# Fitting a helical minibinder to threonylcarbamoyl-AMP synthase

A surface that mixes nonpolar rings, exposed backbone and charged side chains poses a double problem: a binder must cover the greasy parts without stranding polar groups away from water. This site on threonylcarbamoyl-AMP synthase from Gammaproteobacteria, built from short helices and loops, is such a surface.

Target sequence: MAAAPEVPVWSAISAAASCLRQGGVLAYPTEAVWGVGCDPFNPIAVARLLRIKQRDPAKGVILIAGHQRQLKPWLAPLEDEQRALLDDSWPGPHTWLVPDPERQAPTWIRGQHGSVALRVTDHPLVVALCEAFGGPIVSTSANLAGQPSAMNLREAQRALGDRPDGFLDGPTGGRTQPSQIRDLMSGDTVRAG

Starting minibinder, 63 residues: MDEIIKDVVKDEPETDQEAMEVFIKINLDDYRDKHGPLSEADIRRLSRIYVPEAMAEIKRFAR

In silico complex, binder last:
């Protein structure tokens, strides 16, 4: 119960982006709830995030981006029909399972699946963070397994304690529900929004 | 299973061990789904087979 080392709380996007680039685990607000994320291509960062979350790695994780161009490896090979579906839904609160046949995503992102869960958000803080970071970011809810999602900084700090490397302070996007998840090729809804 | 995986990777570079465990666990779960339950001996044998694959993927995405 001694005073734990303080985990930084940043207001500046550049500090949060630097944390991500250095392989840190960052807590940050998203559209509805607070999230926790990291550089998706840094295996050490992703492993730490999965341990913090106690998340089954076989499930895979969602990548959130500020713009479709940040997801080009997965979007470029799609046919016009699939692109039109994405264009109609993004930016917005819709996660799509997009095929990854060339394994452009690492195993620690895909999990057991042949697809990657992708979302392009319109939440301005997350857009700015992804732009400053230079790519998509892992997006998971800011809670330990079986606990409610955090809705503000205080709740996120209470839930995560000193586990993340930093917190980016700011408002959520005002939504009340998590994103819908649909399979891009089948159109099937996997999770209702 | 997690203890066996940790034991299998214990002599690999310390900074890679946790990431290797993640990779190996995913592959073991996939193998189990396709082939049925695994004994502790199977888990150890397969984990050792997956070690070089884990290292290759970590290196592929290393900066």
């Amino acid at each position: 119960m001694a005073a734990a080392p303080e985990v930084p709380v940043w207001s500046a996007i550049s500090a949060a982006a630097s944390c991500l680039r250095q392989g840190g685990v960052l807590a940050y607000p998203t559209e509805a709830v607070w999230g926790v994320g990291c550089d998706p291509f840094n295996p050490i960062a992703v492993a730490r995030l999965l341990r913090i979350k106690q998340r089954d790695p076989a499930k895979g994780v969602i990548l959130i981006a500020g713009h479709q161009r940040q997801l080009k490896p997965w979007l470029a090979p799609l046919e016009d029909e699939q692109r039109a579906l994405l264009d109609d839904s993004w930016p917005g609160p819709h996660t799509w399972l997009v095929p990854d046949p060339e394994r452009q995503a690492p195993t620690w992102i895909r999990g057991q699946h042949g697809s990657v869960a992708l979302r392009v958000t319109d939440h301005p803080l997350v857009v700015a963070l992804c732009e400053a970071f230079g790519g998509p970011i892992v997006s998971t809810s800011a809670n330990l397994a079986g606990q409610p999602s955090a809705m503000n900084l205080r709740e996120a700090q209470r839930a995560l304690g000193d586990r993340p490397d930093g917190f980016l302070d700011g408002p959520t996007g005002g939504r009340t529900q998590p994103s819908q998840i649909r399979d891009l090729m089948s159109g099937d809804t996997v999770r209702a929004g | 299973m997690d203890e066996i995986i940790k034991d299998v990777v214990k002599d690999e570079p310390e900074t890679d061990q946790e990431a290797m465990e993640v990779f190996i666990k995913i592959n073991l779960d996939d193998y189990r789904d396709k082939h049925g339950p695994l004994s502790e001996a199977d888990i150890r044998r397969l984990s050792r087979i997956y070690v070089p694959e884990a290292m290759a993927e970590i290196k592929r995405f290393a900066r």

All structures and changes in binding described here are computed, with no laboratory measurement behind them. Each variant is compared with the incumbent, the best design up to that point.

## Ile58→Ala

Ile58, in the binder's third helix, rests against target Pro43. With alanine there, the modelled interaction gets much weaker. Ala58 holds no steady contact, and binder Val22 and Asp33 lose target Leu50 and Gln112, respectively, suggesting a disturbance beyond the swap itself.

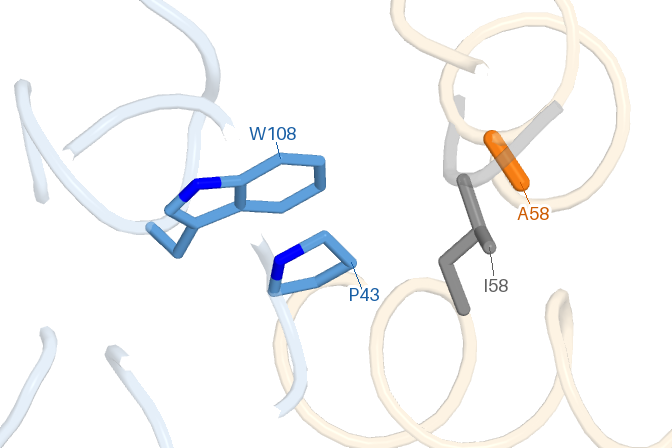
Ile58→Ala beside target Pro43 and Trp108, with the old side chain gray, the new one orange and target residues blue. In every panel, a dashed line is a polar contact in that particular model; only those that persist from model to model count as bonds in the text.

## Ala19→Ser + Arg63→Asn

Binder Ala19 touches target Pro43, while Arg63 forms a salt bridge with target Asp39. The pair brings a large predicted loss. No reliable pose emerges; a hydroxyl in nonpolar surroundings or the missing charge pair could be responsible.

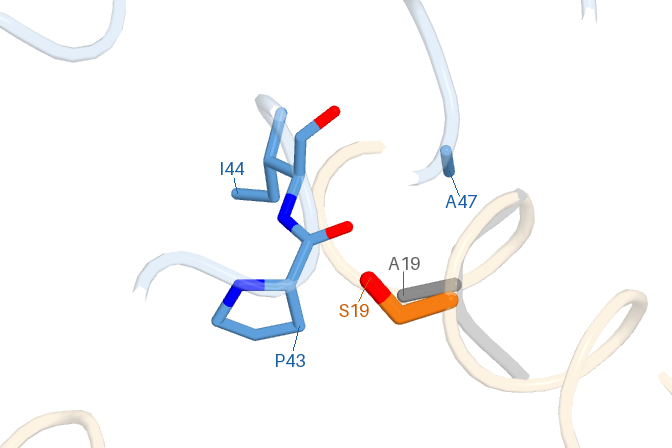
Ala19→Ser laid onto the incumbent's pose, near target Pro43, Ile44 and Ala47.

## Ile26→Val + Glu57→Tyr

Binder Ile26 nestles among target Pro57, Thr107, Gly111 and Gln112. Binder Glu57 lies along target Pro106, Thr107 and Trp108, hydrogen-bonding to the threonine's backbone and side chain. Replacing both is predicted to be severely damaging. The binder cannot be placed with confidence. Valine offers less surface and tyrosine lacks the carboxylate, but their effects cannot be separated.

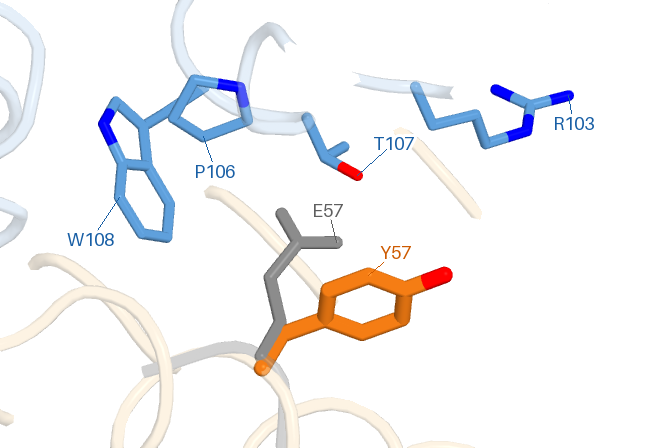
Glu57→Tyr laid onto the incumbent's pose, with target Arg103, Pro106, Thr107 and Trp108.

## Ile26→Met

This swap changes only the isoleucine lodged between target Pro57 and Thr107. The modelled interaction weakens sharply, leaving the pose uncertain. Methionine is also nonpolar, so isoleucine's compact, branched shape probably matters.

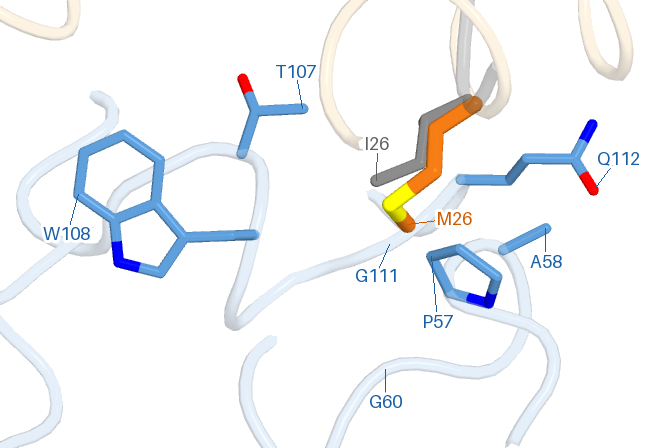
Ile26→Met overlaid on the incumbent's pose, among target Pro57, Thr107, Gly111 and Gln112.

## Arg60→Met

Binder Arg60 donates a hydrogen bond to the backbone of target Arg103. Methionine is predicted to be tolerated, with essentially no change, and the incumbent stays. Met60 finds no lasting partner, so that bond appears dispensable.

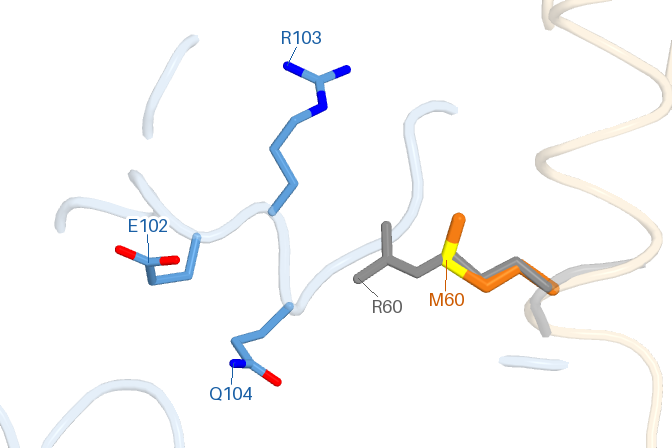
Arg60→Met beside target Glu102, Arg103 and Gln104.

## Asp30→Thr

Asp30, in the binder's second helix, only grazes target Gln112. Threonine gives a predicted gain and is carried forward. Its contact is just as marginal, which leaves the gain unexplained, though removing a negative charge may help.

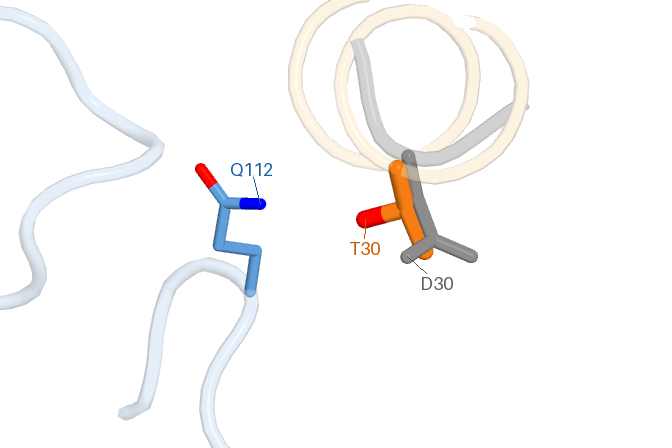
Asp30→Thr beside target Gln112.

## Glu18→Asp + Arg60→Asp

Binder Glu18 leans on target Ala47 and Arg51, forming a salt bridge with the latter, while binder Arg60 bonds to the target backbone at Arg103. With two aspartates, the modelled interaction gets weaker. Asp18 keeps the bridge but loses the packing, Asp60 has no stable contact, and binder Lys6 approaches the like-charged target Arg51. Shorter reach at position 18 is one plausible cause, although neither swap is isolated.

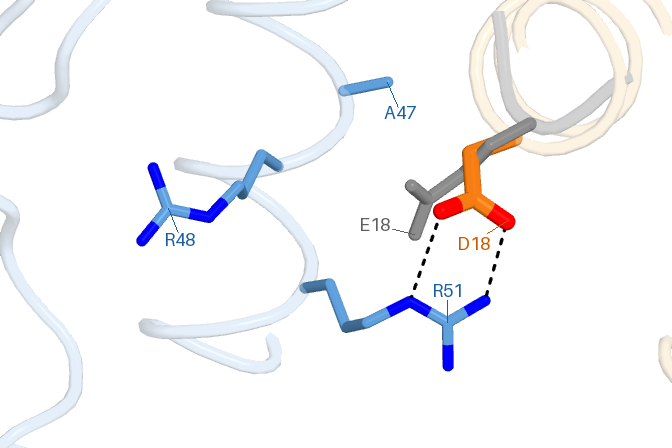
Glu18→Asp with target Ala47, Arg48 and Arg51.

## Asn27→Lys + Ile58→Ala

Binder Asn27 brushes target Thr107, and Ile58 sits against target Pro43. The combination is predicted to be advantageous, and both swaps join Thr30 in the incumbent.

Lys27 makes no steady contact, and Ala58 only skims target Pro43 and Trp108. Elsewhere, binder Ala19, Arg60 and Phe61 gain target Ile44, the Glu102 backbone and Ala105, respectively, while binder Val22 and Ile26 give up target Trp108 and Gln112. Since Ala58 earlier brought a large predicted loss, its effect seems to depend on context, perhaps Lys27, Thr30 or both.

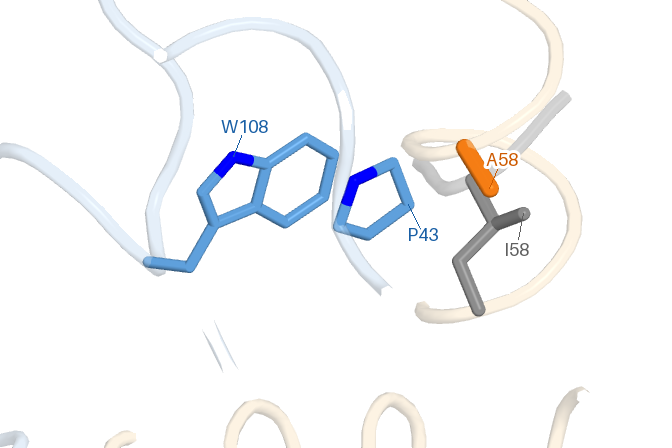
Ile58→Ala in the double variant, near target Pro43 and Trp108.

## Glu18→His

Histidine replaces the glutamate that covers target Ala47 and pairs with target Arg51. A large predicted loss follows. His18 touches target Ile44 instead, the salt bridge disappears, and binder Val22 trades target Ala47 and Leu50 for Trp108. Together with the aspartate variant, this suggests that both charge and length count here.

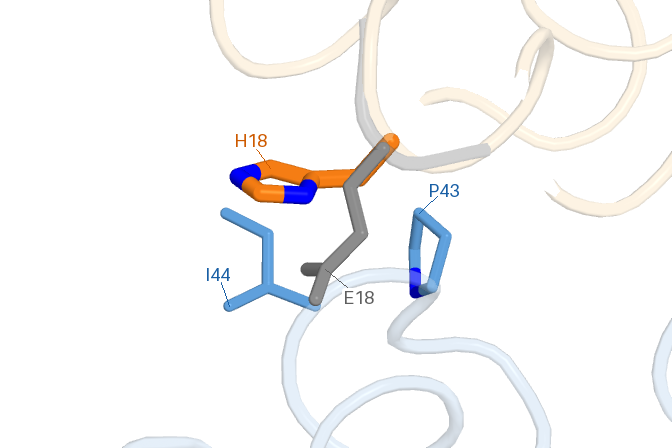
Glu18→His near target Pro43 and Ile44, with the old binder laid onto the new pose.

## Asp33→Ser + Glu57→Val

Binder Asp33 hydrogen-bonds to target Gln112, and binder Glu57 to target Thr107. Swapping both makes the modelled interaction far weaker. No dependable pose remains. Serine may be too short and valine's side chain cannot hydrogen-bond, so either could contribute.

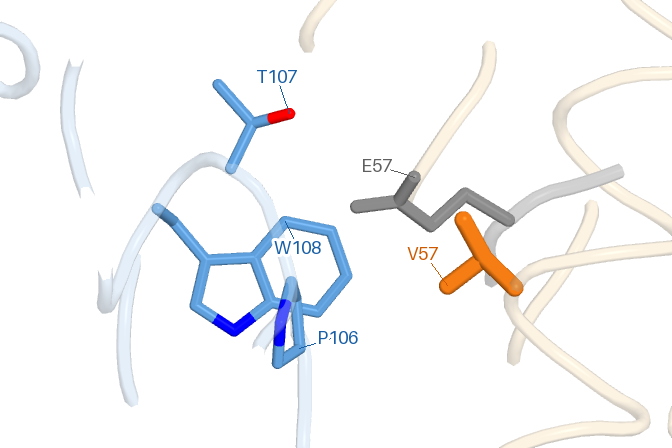
Glu57→Val with target Pro106, Thr107 and Trp108.

## Ala19→Phe + Ile26→Thr

In the incumbent, Ala19 meets target Pro43 and Ile44, and Ile26 meets target Pro57, Thr107 and Gly111. This variant is predicted to be highly damaging. Phe19 retains only target Pro43, and Thr26 lets go of target Pro57. Crowding by the ring, reduced nonpolar coverage by threonine, or both may explain it.

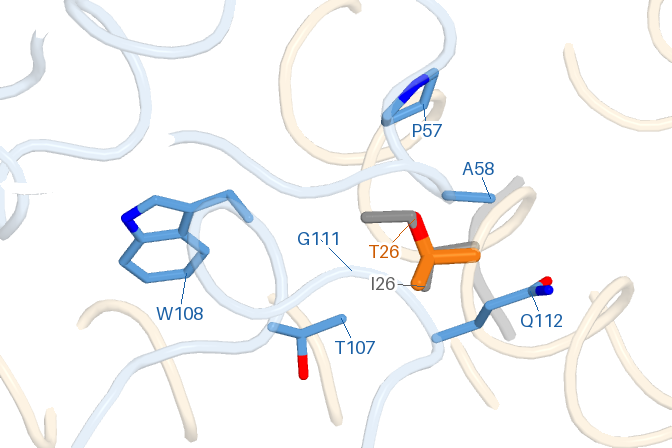
Ile26→Thr among target Pro57, Thr107, Gly111 and Gln112.

## Lys25→Gly

Binder Lys25 makes only glancing contact with target Asp56. Glycine produces a steep predicted loss. Gly25 has no steady partner, and binder Glu18 and Val22 lose their packing against target Arg51 and Leu50. Glycine may loosen the helix, and it also removes a positive charge near the target's aspartate.

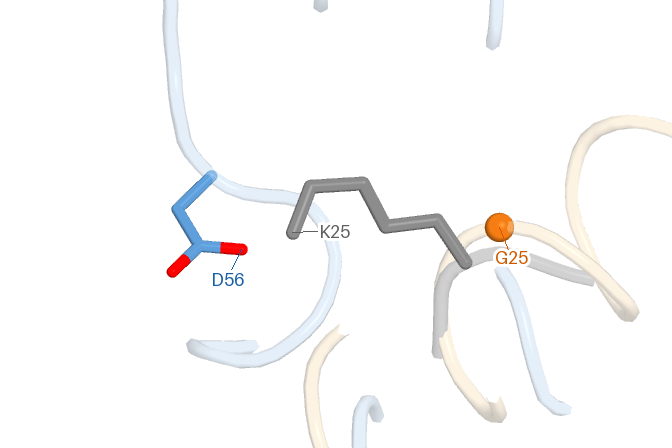
Lys25→Gly beside target Asp56.

## Ile26→Lys

Lysine takes the place of the isoleucine facing target Pro57, Thr107 and Gly111. The modelled interaction gets much weaker, with no trustworthy pose. A long, charged side chain is probably costly to bury here.

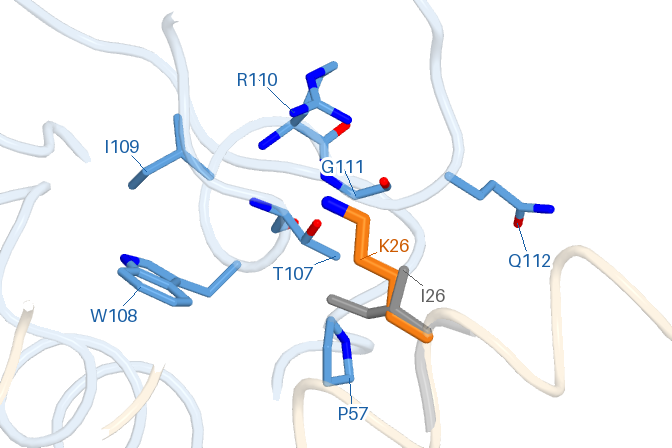
Ile26→Lys overlaid on the incumbent's pose, near target Pro57, Thr107, Trp108 and Gly111.

## Arg60→Tyr

Binder Arg60 now bonds to the backbone of target Glu102 and Arg103. Tyrosine is predicted to be very damaging, and the binder's placement becomes uncertain. Because methionine was tolerated in an earlier incumbent, a poorly accommodated ring is a likelier cause than lost hydrogen bonds alone.

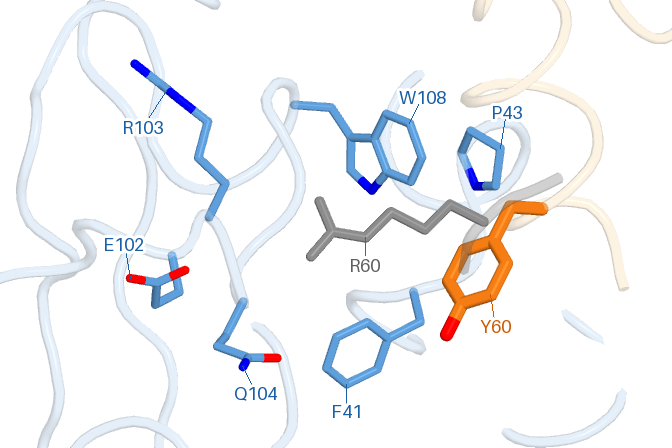
Arg60→Tyr laid onto the incumbent's pose, near target Phe41, Glu102, Arg103 and Gln104.

## Thr30→Asp

This swap restores aspartate where binder Thr30 lightly touches target Gln112. The predicted loss is large. The local contact stays faint, but the pose shifts: binder Ala19 leaves target Ile44, and binder Val22 leaves target Leu50 and Pro57. This agrees with the earlier preference for threonine and suggests an indirect effect on how the helix sits.

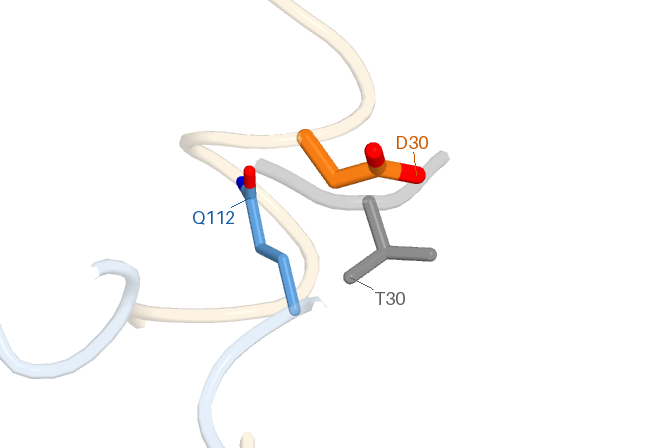
Thr30→Asp beside target Gln112.

## Ala54→Phe

Ala54, in the binder's third helix, has no regular contact with the target. With phenylalanine, the modelled interaction gets stronger, and the variant becomes the incumbent. Phe54 settles against target Pro43 and Trp108, while binder Asp29 gains packing with target Gln112. The ring probably covers nonpolar surface that alanine cannot reach.

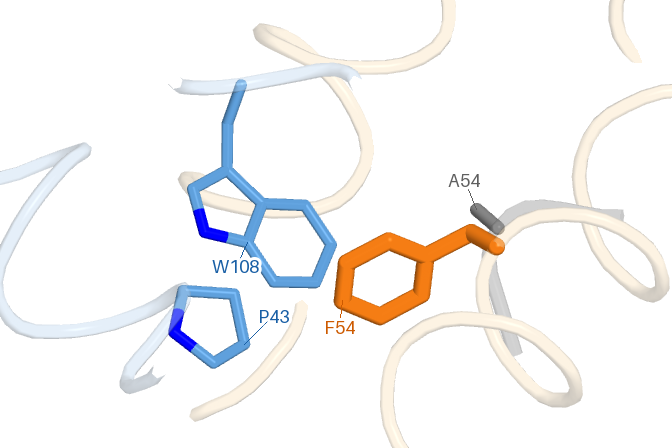
Ala54→Phe with target Pro43 and Trp108.

## What the target wants

The best design overall carries Asn27→Lys + Asp30→Thr + Ala54→Phe + Ile58→Ala. Its interface is confidently predicted, and its modelled interaction is much stronger than that of the starting design.

Final sequence: MDEIIKDVVKDEPETDQEAMEVFIKIKLDTYRDKHGPLSEADIRRLSRIYVPEFMAEAKRFAR

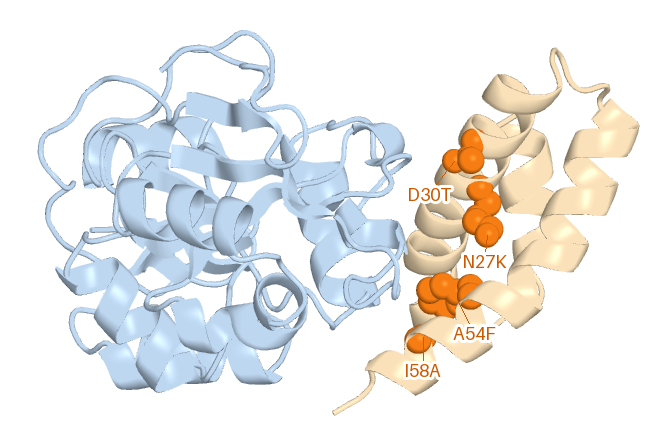
The final complex, with the target pale blue, the binder pale orange and side chains that differ from the start as orange spheres.

On the binder's second helix, the predictions favor glutamate at 18 to reach target Arg51, probably a small nonpolar residue at 19, and isoleucine at 26 between target Pro57 and Thr107. Binder Val22 and Phe23 add packing but are never varied, and binder Asp33 bonds to target Gln112. Threonine is preferred over aspartate at 30.

On the third helix, they favor an aromatic ring at 54 against target Pro43 and Trp108. Binder Glu57, bonded to target Thr107, appears worth keeping, although it is changed only in paired swaps, and the unvaried binder Phe61 covers target Phe41 and Pro106. Alanine at 58 is supported only alongside binder Lys27 and Thr30. The predictions argue against methionine or lysine at 26, histidine at 18, glycine at 25 and tyrosine at 60.